Q: What chemical problem does this site pose for an antibody?

A: The target, a TusA family sulfurtransferase from Polymorphobacter, presents proline, tryptophan and leucine side chains among several arginines, beside a loop with exposed backbone. A binder has to cover the greasy surface while accommodating the charged and polar groups around it.

Q: The target sequence is: MTGPTLIDARGLRCPWPVLRLARALRDGASVELLSDDPAAAGEVAAFAAGRGLKIIASESAAGSMRFVVGG

The starting antibody Fv is: VH: QVQLQQPGAELVRPGASVKLSCKASGYTSDLTMMNWFKQRPDQGLEWIGRILVDLRILHYNQKFKDKAILTVDRSSSTAYMQLSSLTSEDSAVYYCTRGDFGDPDDPDGEYWGQGTSVTVSS VL: DVVMTQTPLSLPVSLGDQASISCRSSQTLLYKKEYSFLHWYLQKPGQSPKLLIYKASIRTSGVPDRFSGSGSGTDFTLKISRVEAEDLGVYFCSQSFEQNLTFGGGTKLEIK

How are substitutions judged?

A: All structures and effects are computed rather than measured, and come from comparing predicted interfaces. Each step is set against the parent, the best design so far. Numbering is sequential along each chain and follows no antibody scheme.

Q: What do heavy-chain D100V, D105L and D106Q do together?

A: In this CDR-H3 loop, D100 forms a salt bridge with target R23, D105 pairs with target R20 and R23, and D106 only grazes R23. Predicted affinity is about the same, so the parent stays. Heavy-chain V100 lies against target W16 and L19, L105 meets target R20, and heavy-chain D30 gains a salt bridge to target R26. These gains may offset the lost charge pairs.

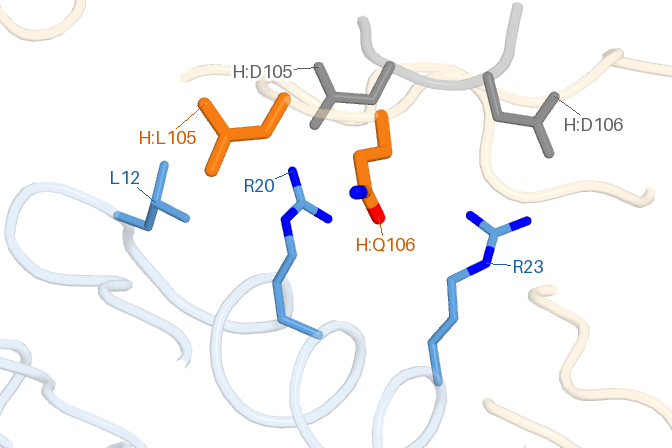
Heavy-chain D105L and D106Q near target L12, R20 and R23, with the old binder laid onto the new pose, old side chains gray, new ones orange and target residues blue. Only one of the repeated predictions is pictured each time, with dashes for its possible hydrogen bonds; only those that persist from model to model count as bonds in the text.

Q: What about heavy-chain H59Y, G102L and D105L?

A: H59 touches target P15 and hydrogen-bonds to target E43, G102 brushes target W16, and D105 pairs with the two arginines. The variant ranks worse. It has no reliably predicted pose, so contacts cannot explain the drop.

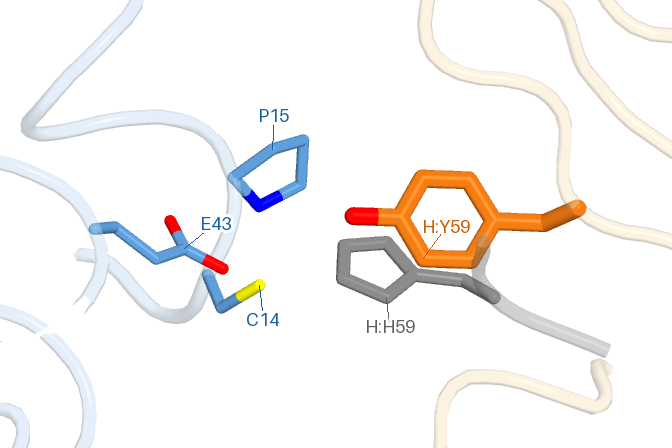
Heavy-chain H59Y with target C14, P15 and E43.

Q: And heavy-chain R50F alone?

A: R50, in CDR-H2, rests against target P15. The ranking hardly moves. Phenylalanine covers the same proline, suggesting that this contact needs no positive charge. Elsewhere, heavy-chain L31 gains target L19, while heavy-chain L55 loses target V18 and light-chain F37 loses target W16.

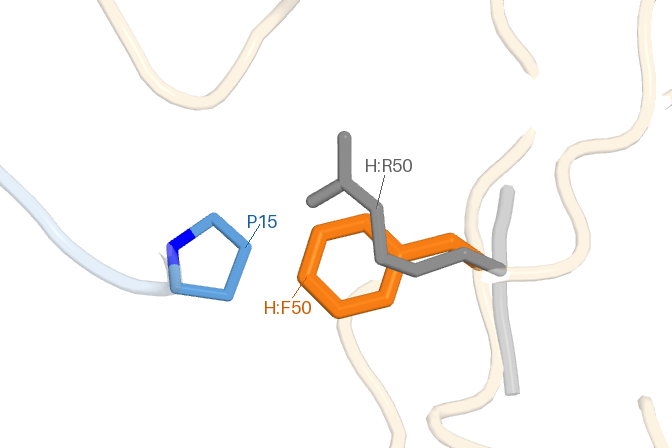
Heavy-chain R50F beside target P15.

Q: How does heavy-chain D105W fare?

A: This replaces the aspartate paired with target R20 and R23. Predicted binding is essentially unchanged. Tryptophan lies against target L12 and R20, so its broad ring may compensate for the salt bridges.

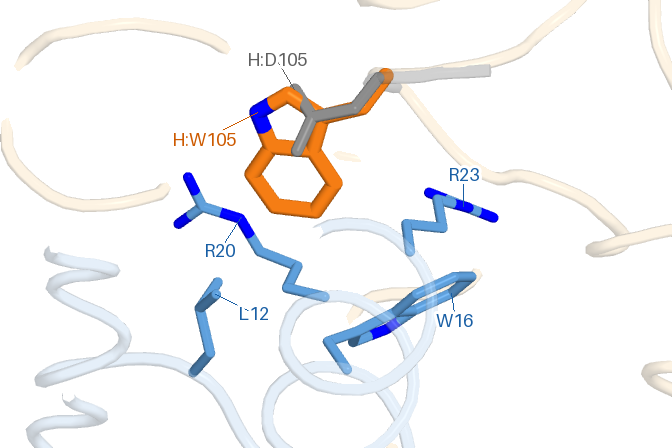
Heavy-chain D105W among target L12, W16, R20 and R23.

Q: What happens with light-chain K32Q?

A: K32, in CDR-L1, forms a salt bridge with target D8 and a hydrogen bond to the backbone of target R10. The design ranks level with the parent. Glutamine keeps only the backbone bond, which suggests that the charge pair adds little.

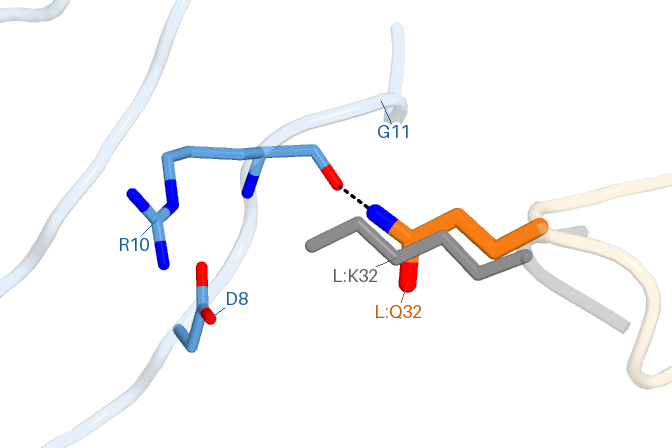
Light-chain K32Q with target D8, R10 and G11.

Q: And heavy-chain I57Y?

A: I57, in CDR-H2, sits against target E43. Predicted affinity stays similar. Tyrosine adds a hydrogen bond to that glutamate and reaches target C14, while heavy-chain L55 loses target V18. The new bond may do little more than replace bonds to water.

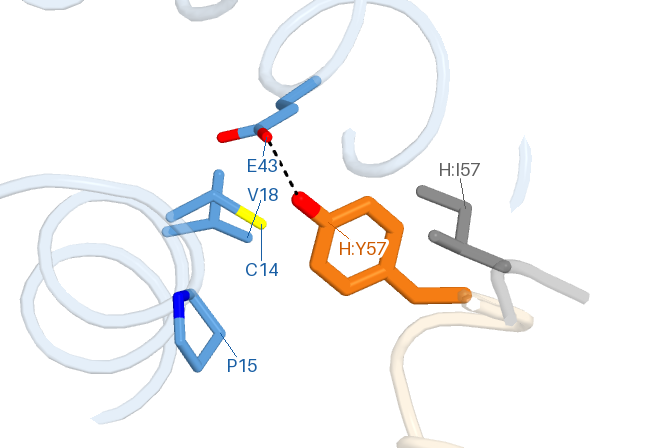
Heavy-chain I57Y with target C14, P15, V18 and E43.

Q: What comes of light-chain Y31W, Y35F and F37W?

A: In CDR-L1, Y31 covers target G11 and L12, Y35 hydrogen-bonds to target R20, and F37 touches target L12 and W16. The combination is predicted to bind more weakly. W31 keeps its neighbours and bonds to the target G11 backbone, but F35 has no lasting contact and W37 only skims target L12. Poorer coverage of the hydrophobic patch is a plausible cause, though no substitution is isolated.

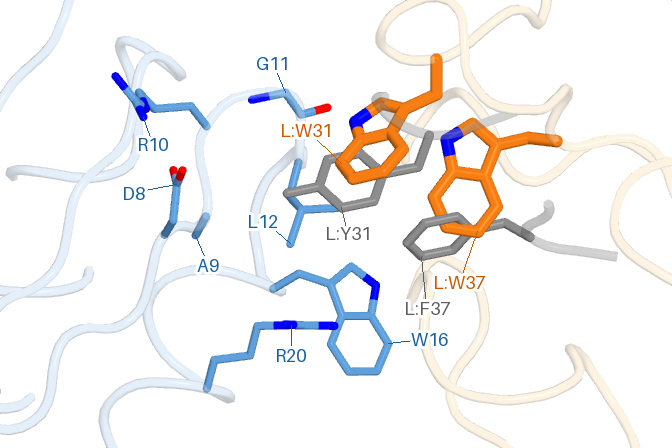
Light-chain Y31W and F37W near target G11, L12, W16 and R20.

Q: What does light-chain Q99T do?

A: Q99, in CDR-L3, scarcely reaches target C14. The variant is predicted to bind more tightly and becomes the parent. Threonine nestles against that cysteine and hydrogen-bonds to its backbone. A short, branched side chain probably holds its polar group in place more readily than flexible glutamine.

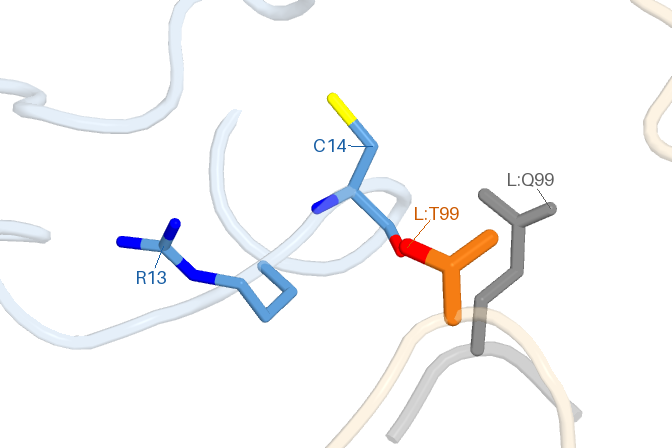
Light-chain Q99T beside target R13 and C14.

Q: From that parent, what about heavy-chain R50K and L52I with light-chain T99I?

A: Both heavy-chain residues touch target P15, and T99 makes the backbone bond to target C14. This step ranks far worse, and no dependable pose emerges. Isoleucine has no hydroxyl for that bond, which may contribute, but the other substitutions could matter too.

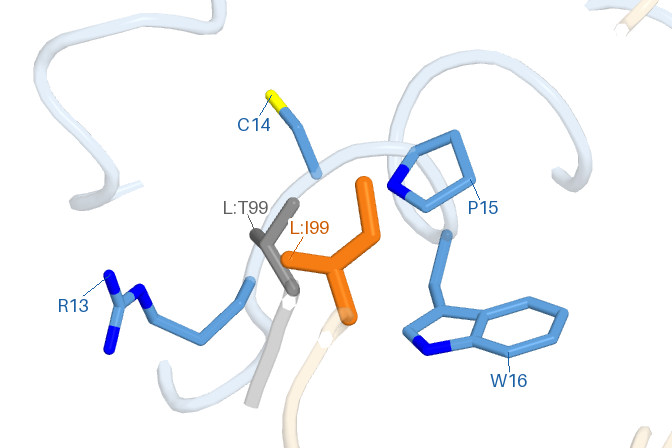
Light-chain T99I with target R13, C14, P15 and W16.

Q: And heavy-chain L31V and H59I with light-chain E98Y?

A: L31, in CDR-H1, touches target A22. H59 covers target C14 and P15 and bonds to target E43, while E98 lies against target R13. Predicted affinity is lower. V31 keeps its contact, I59 retains only target C14, and Y98 hardly meets the arginine. Heavy-chain D105 also loses its salt bridge to target R23. Lost polar pairing may be responsible, but the effects cannot be separated.

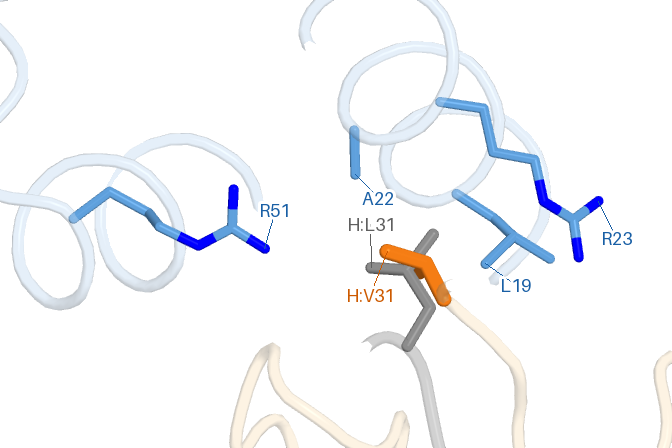
Heavy-chain L31V near target L19, A22, R23 and R51.

Q: How do heavy-chain L55S and P104S fare with light-chain Y35F?

A: L55 touches target F47, P104 has no stable contact, and Y35 bonds to target R20. The design ranks better, and all three substitutions pass into the parent. S55 still meets target F47, S104 reaches target R23, and F35 gives up its bond. Heavy-chain D103 now pairs with target R20 and heavy-chain L31 reaches target R26, while heavy-chain D105 loses its bridge to target R23. CDR-H3 may settle better along the arginines without its proline, although the gain belongs to the set.

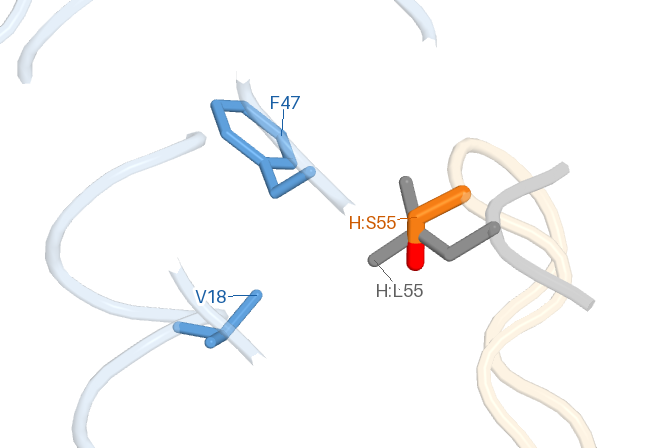
Heavy-chain L55S with target V18 and F47.

Q: What follows from heavy-chain L31F, G102D and S104T?

A: L31 spans target A22, R23 and R26, G102 grazes target W16, and S104 touches target R23. Predicted affinity holds about steady, and the parent is retained. F31 covers the same residues, D102 brushes target R23, and T104 hydrogen-bonds to it. This arginine-rich edge seems to accept several arrangements.

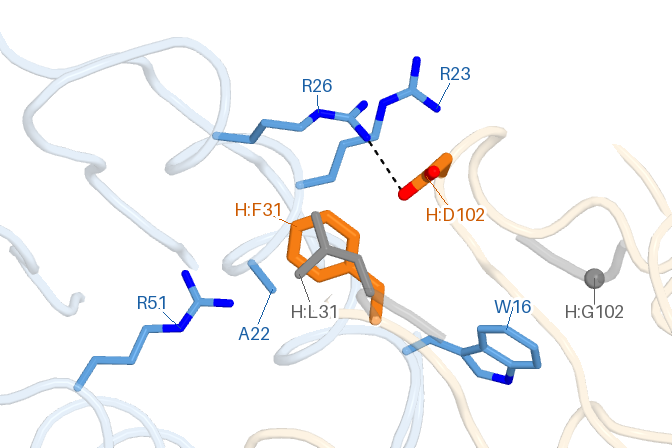
Heavy-chain L31F and G102D near target W16, A22, R23 and R26.

Q: What about heavy-chain L52F?

A: L52, in CDR-H2, sits on target P15. The variant is predicted to bind more weakly. Phenylalanine still touches the proline, but heavy-chain L31, S55 and H59 lose their packing against target R26, F47 and E43, respectively, while other contacts appear. The larger ring probably nudges the interface into a poorer fit.

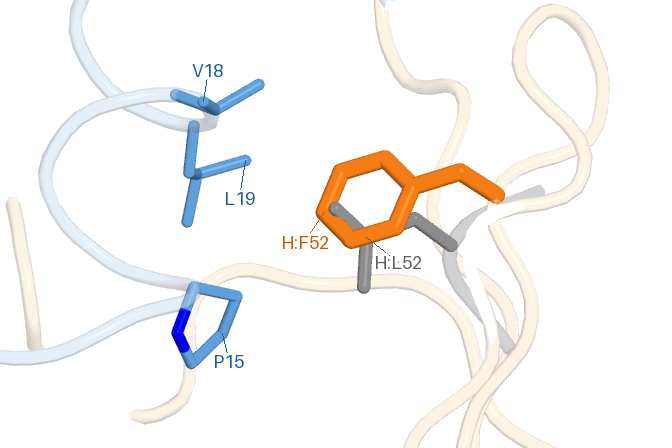
Heavy-chain L52F with target P15, V18 and L19.

Q: And light-chain S96T?

A: S96, in CDR-L3, hydrogen-bonds through its own backbone to target W16. The ranking is much the same. Threonine preserves the bond, presumably because it does not depend on the side chain.

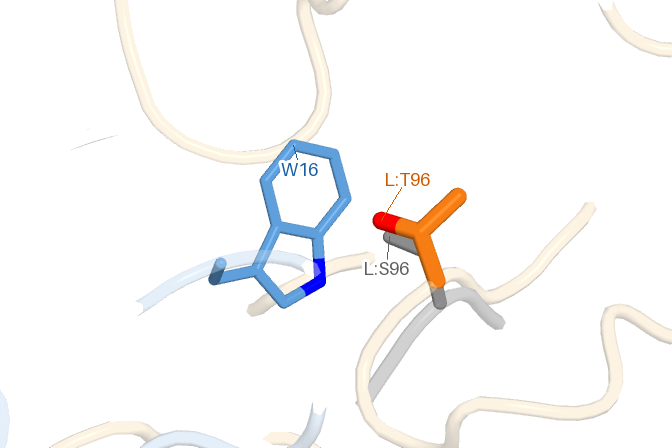
Light-chain S96T beside target W16.

Q: What does light-chain Y31L change?

A: Y31 lies over target G11 and L12. Predicted binding is comparable to the parent's. Leucine covers both, although light-chain K32 loses its salt bridge to target D8. An aromatic ring appears unnecessary here.

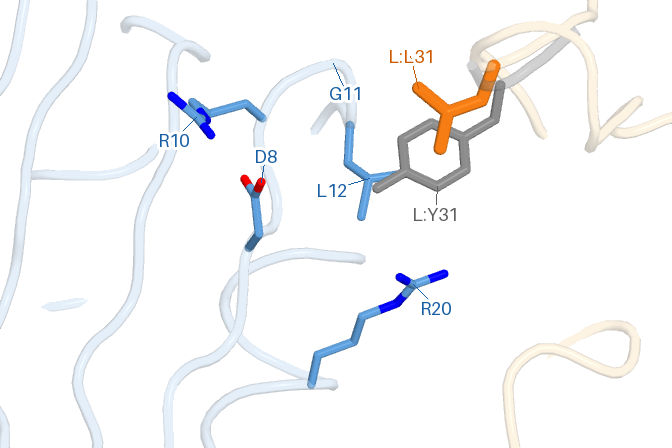
Light-chain Y31L near target D8, R10, G11 and L12.

Q: How does heavy-chain D54F turn out?

A: D54, in CDR-H2, forms a salt bridge with target R51. The variant ranks about even. Phenylalanine instead contacts target L19, A22 and F47, while heavy-chain M33 loses target L19 and heavy-chain H59 loses packing against target E43. New hydrophobic contact seems to balance what is given up.

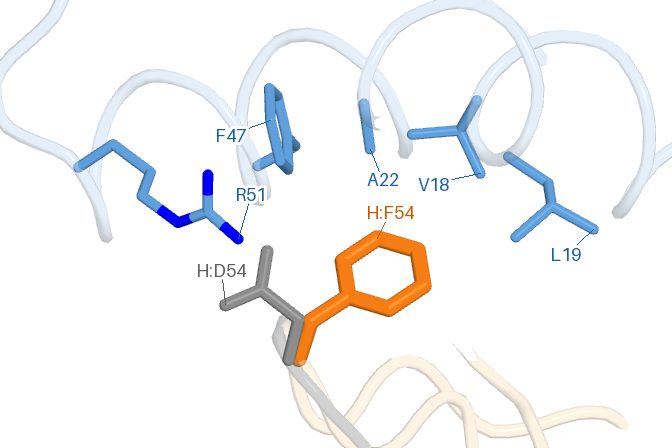
Heavy-chain D54F among target L19, A22, F47 and R51.

Q: What about heavy-chain L31M and G102E with light-chain T99I?

A: L31 contacts target A22, R23 and R26, G102 skims target W16, and T99 bonds to the target C14 backbone. Predicted affinity is far lower. M31 makes no persistent contact, and I99 touches the cysteine without the bond. E102 pairs with target R20, but heavy-chain D103 loses that pairing and heavy-chain M33 loses target W16. Several losses probably add up.

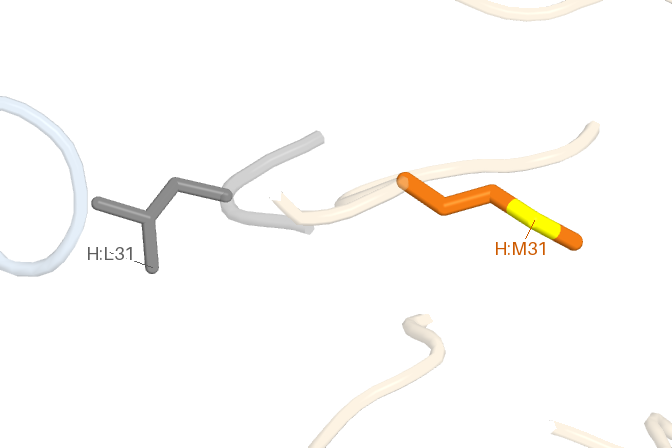
Heavy-chain L31M, with the old binder laid onto the new pose and no target residue close enough to draw.

Q: And light-chain T99V alone?

A: T99 both touches target C14 and bonds to its backbone. The variant ranks worse. Valine has nearly the same shape, with a methyl in place of the hydroxyl, and keeps the contact but not the bond. This points to the hydroxyl as threonine's advantage, consistent with both steps containing isoleucine here.

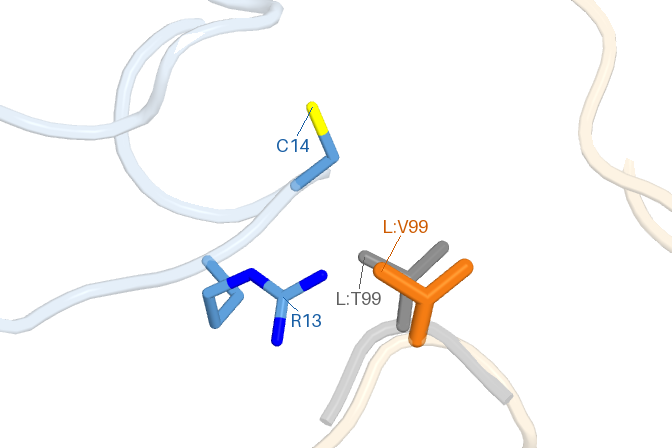
Light-chain T99V beside target R13 and C14.

Q: Which design is best overall?

A: The one carrying heavy-chain L55S and P104S with light-chain Y35F and Q99T. It ranks far better than the start, and its interface is predicted with moderate confidence. Its sequence is: VH: QVQLQQPGAELVRPGASVKLSCKASGYTSDLTMMNWFKQRPDQGLEWIGRILVDSRILHYNQKFKDKAILTVDRSSSTAYMQLSSLTSEDSAVYYCTRGDFGDSDDPDGEYWGQGTSVTVSS VL: DVVMTQTPLSLPVSLGDQASISCRSSQTLLYKKEFSFLHWYLQKPGQSPKLLIYKASIRTSGVPDRFSGSGSGTDFTLKISRVEAEDLGVYFCSQSFETNLTFGGGTKLEIK

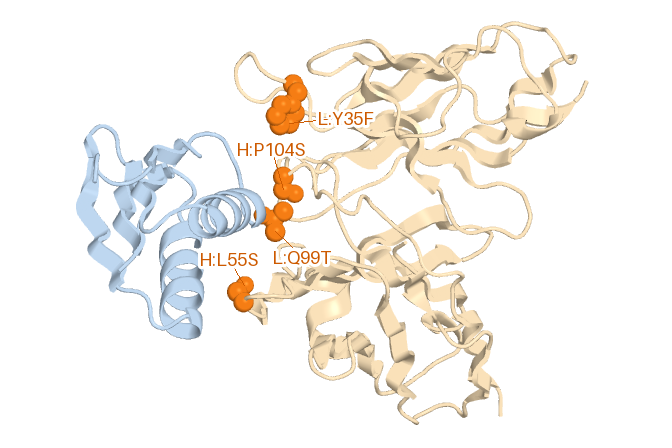
The whole final complex, with the target pale blue, the binder pale orange and side chains that differ from the start as orange spheres.

Q: What does this target want from a binder?

A: The predictions most clearly favor threonine at light-chain 99, offering a hydroxyl to the target C14 backbone. Nearby, heavy-chain M33, R50, L52 and H59 surround target P15, while light-chain F37 covers target L12 and W16 and the light-chain S96 backbone bonds to that tryptophan. Leucine is preferred to phenylalanine at heavy-chain 52. Heavy-chain H59, bonded to target E43, and light-chain F37 look worth keeping, though that evidence comes from combined substitutions.

Around this core, the favored design pairs heavy-chain D54 and D103 and light-chain E98 with target R51, R20 and R13, respectively. Serines at heavy-chain 55 and 104 with phenylalanine at light-chain 35 are favored as a group. Trading salt bridges for hydrophobic contact brings no predicted gain by itself. The predictions argue most directly against adding bulk at heavy-chain 52 and removing the hydroxyl at light-chain 99.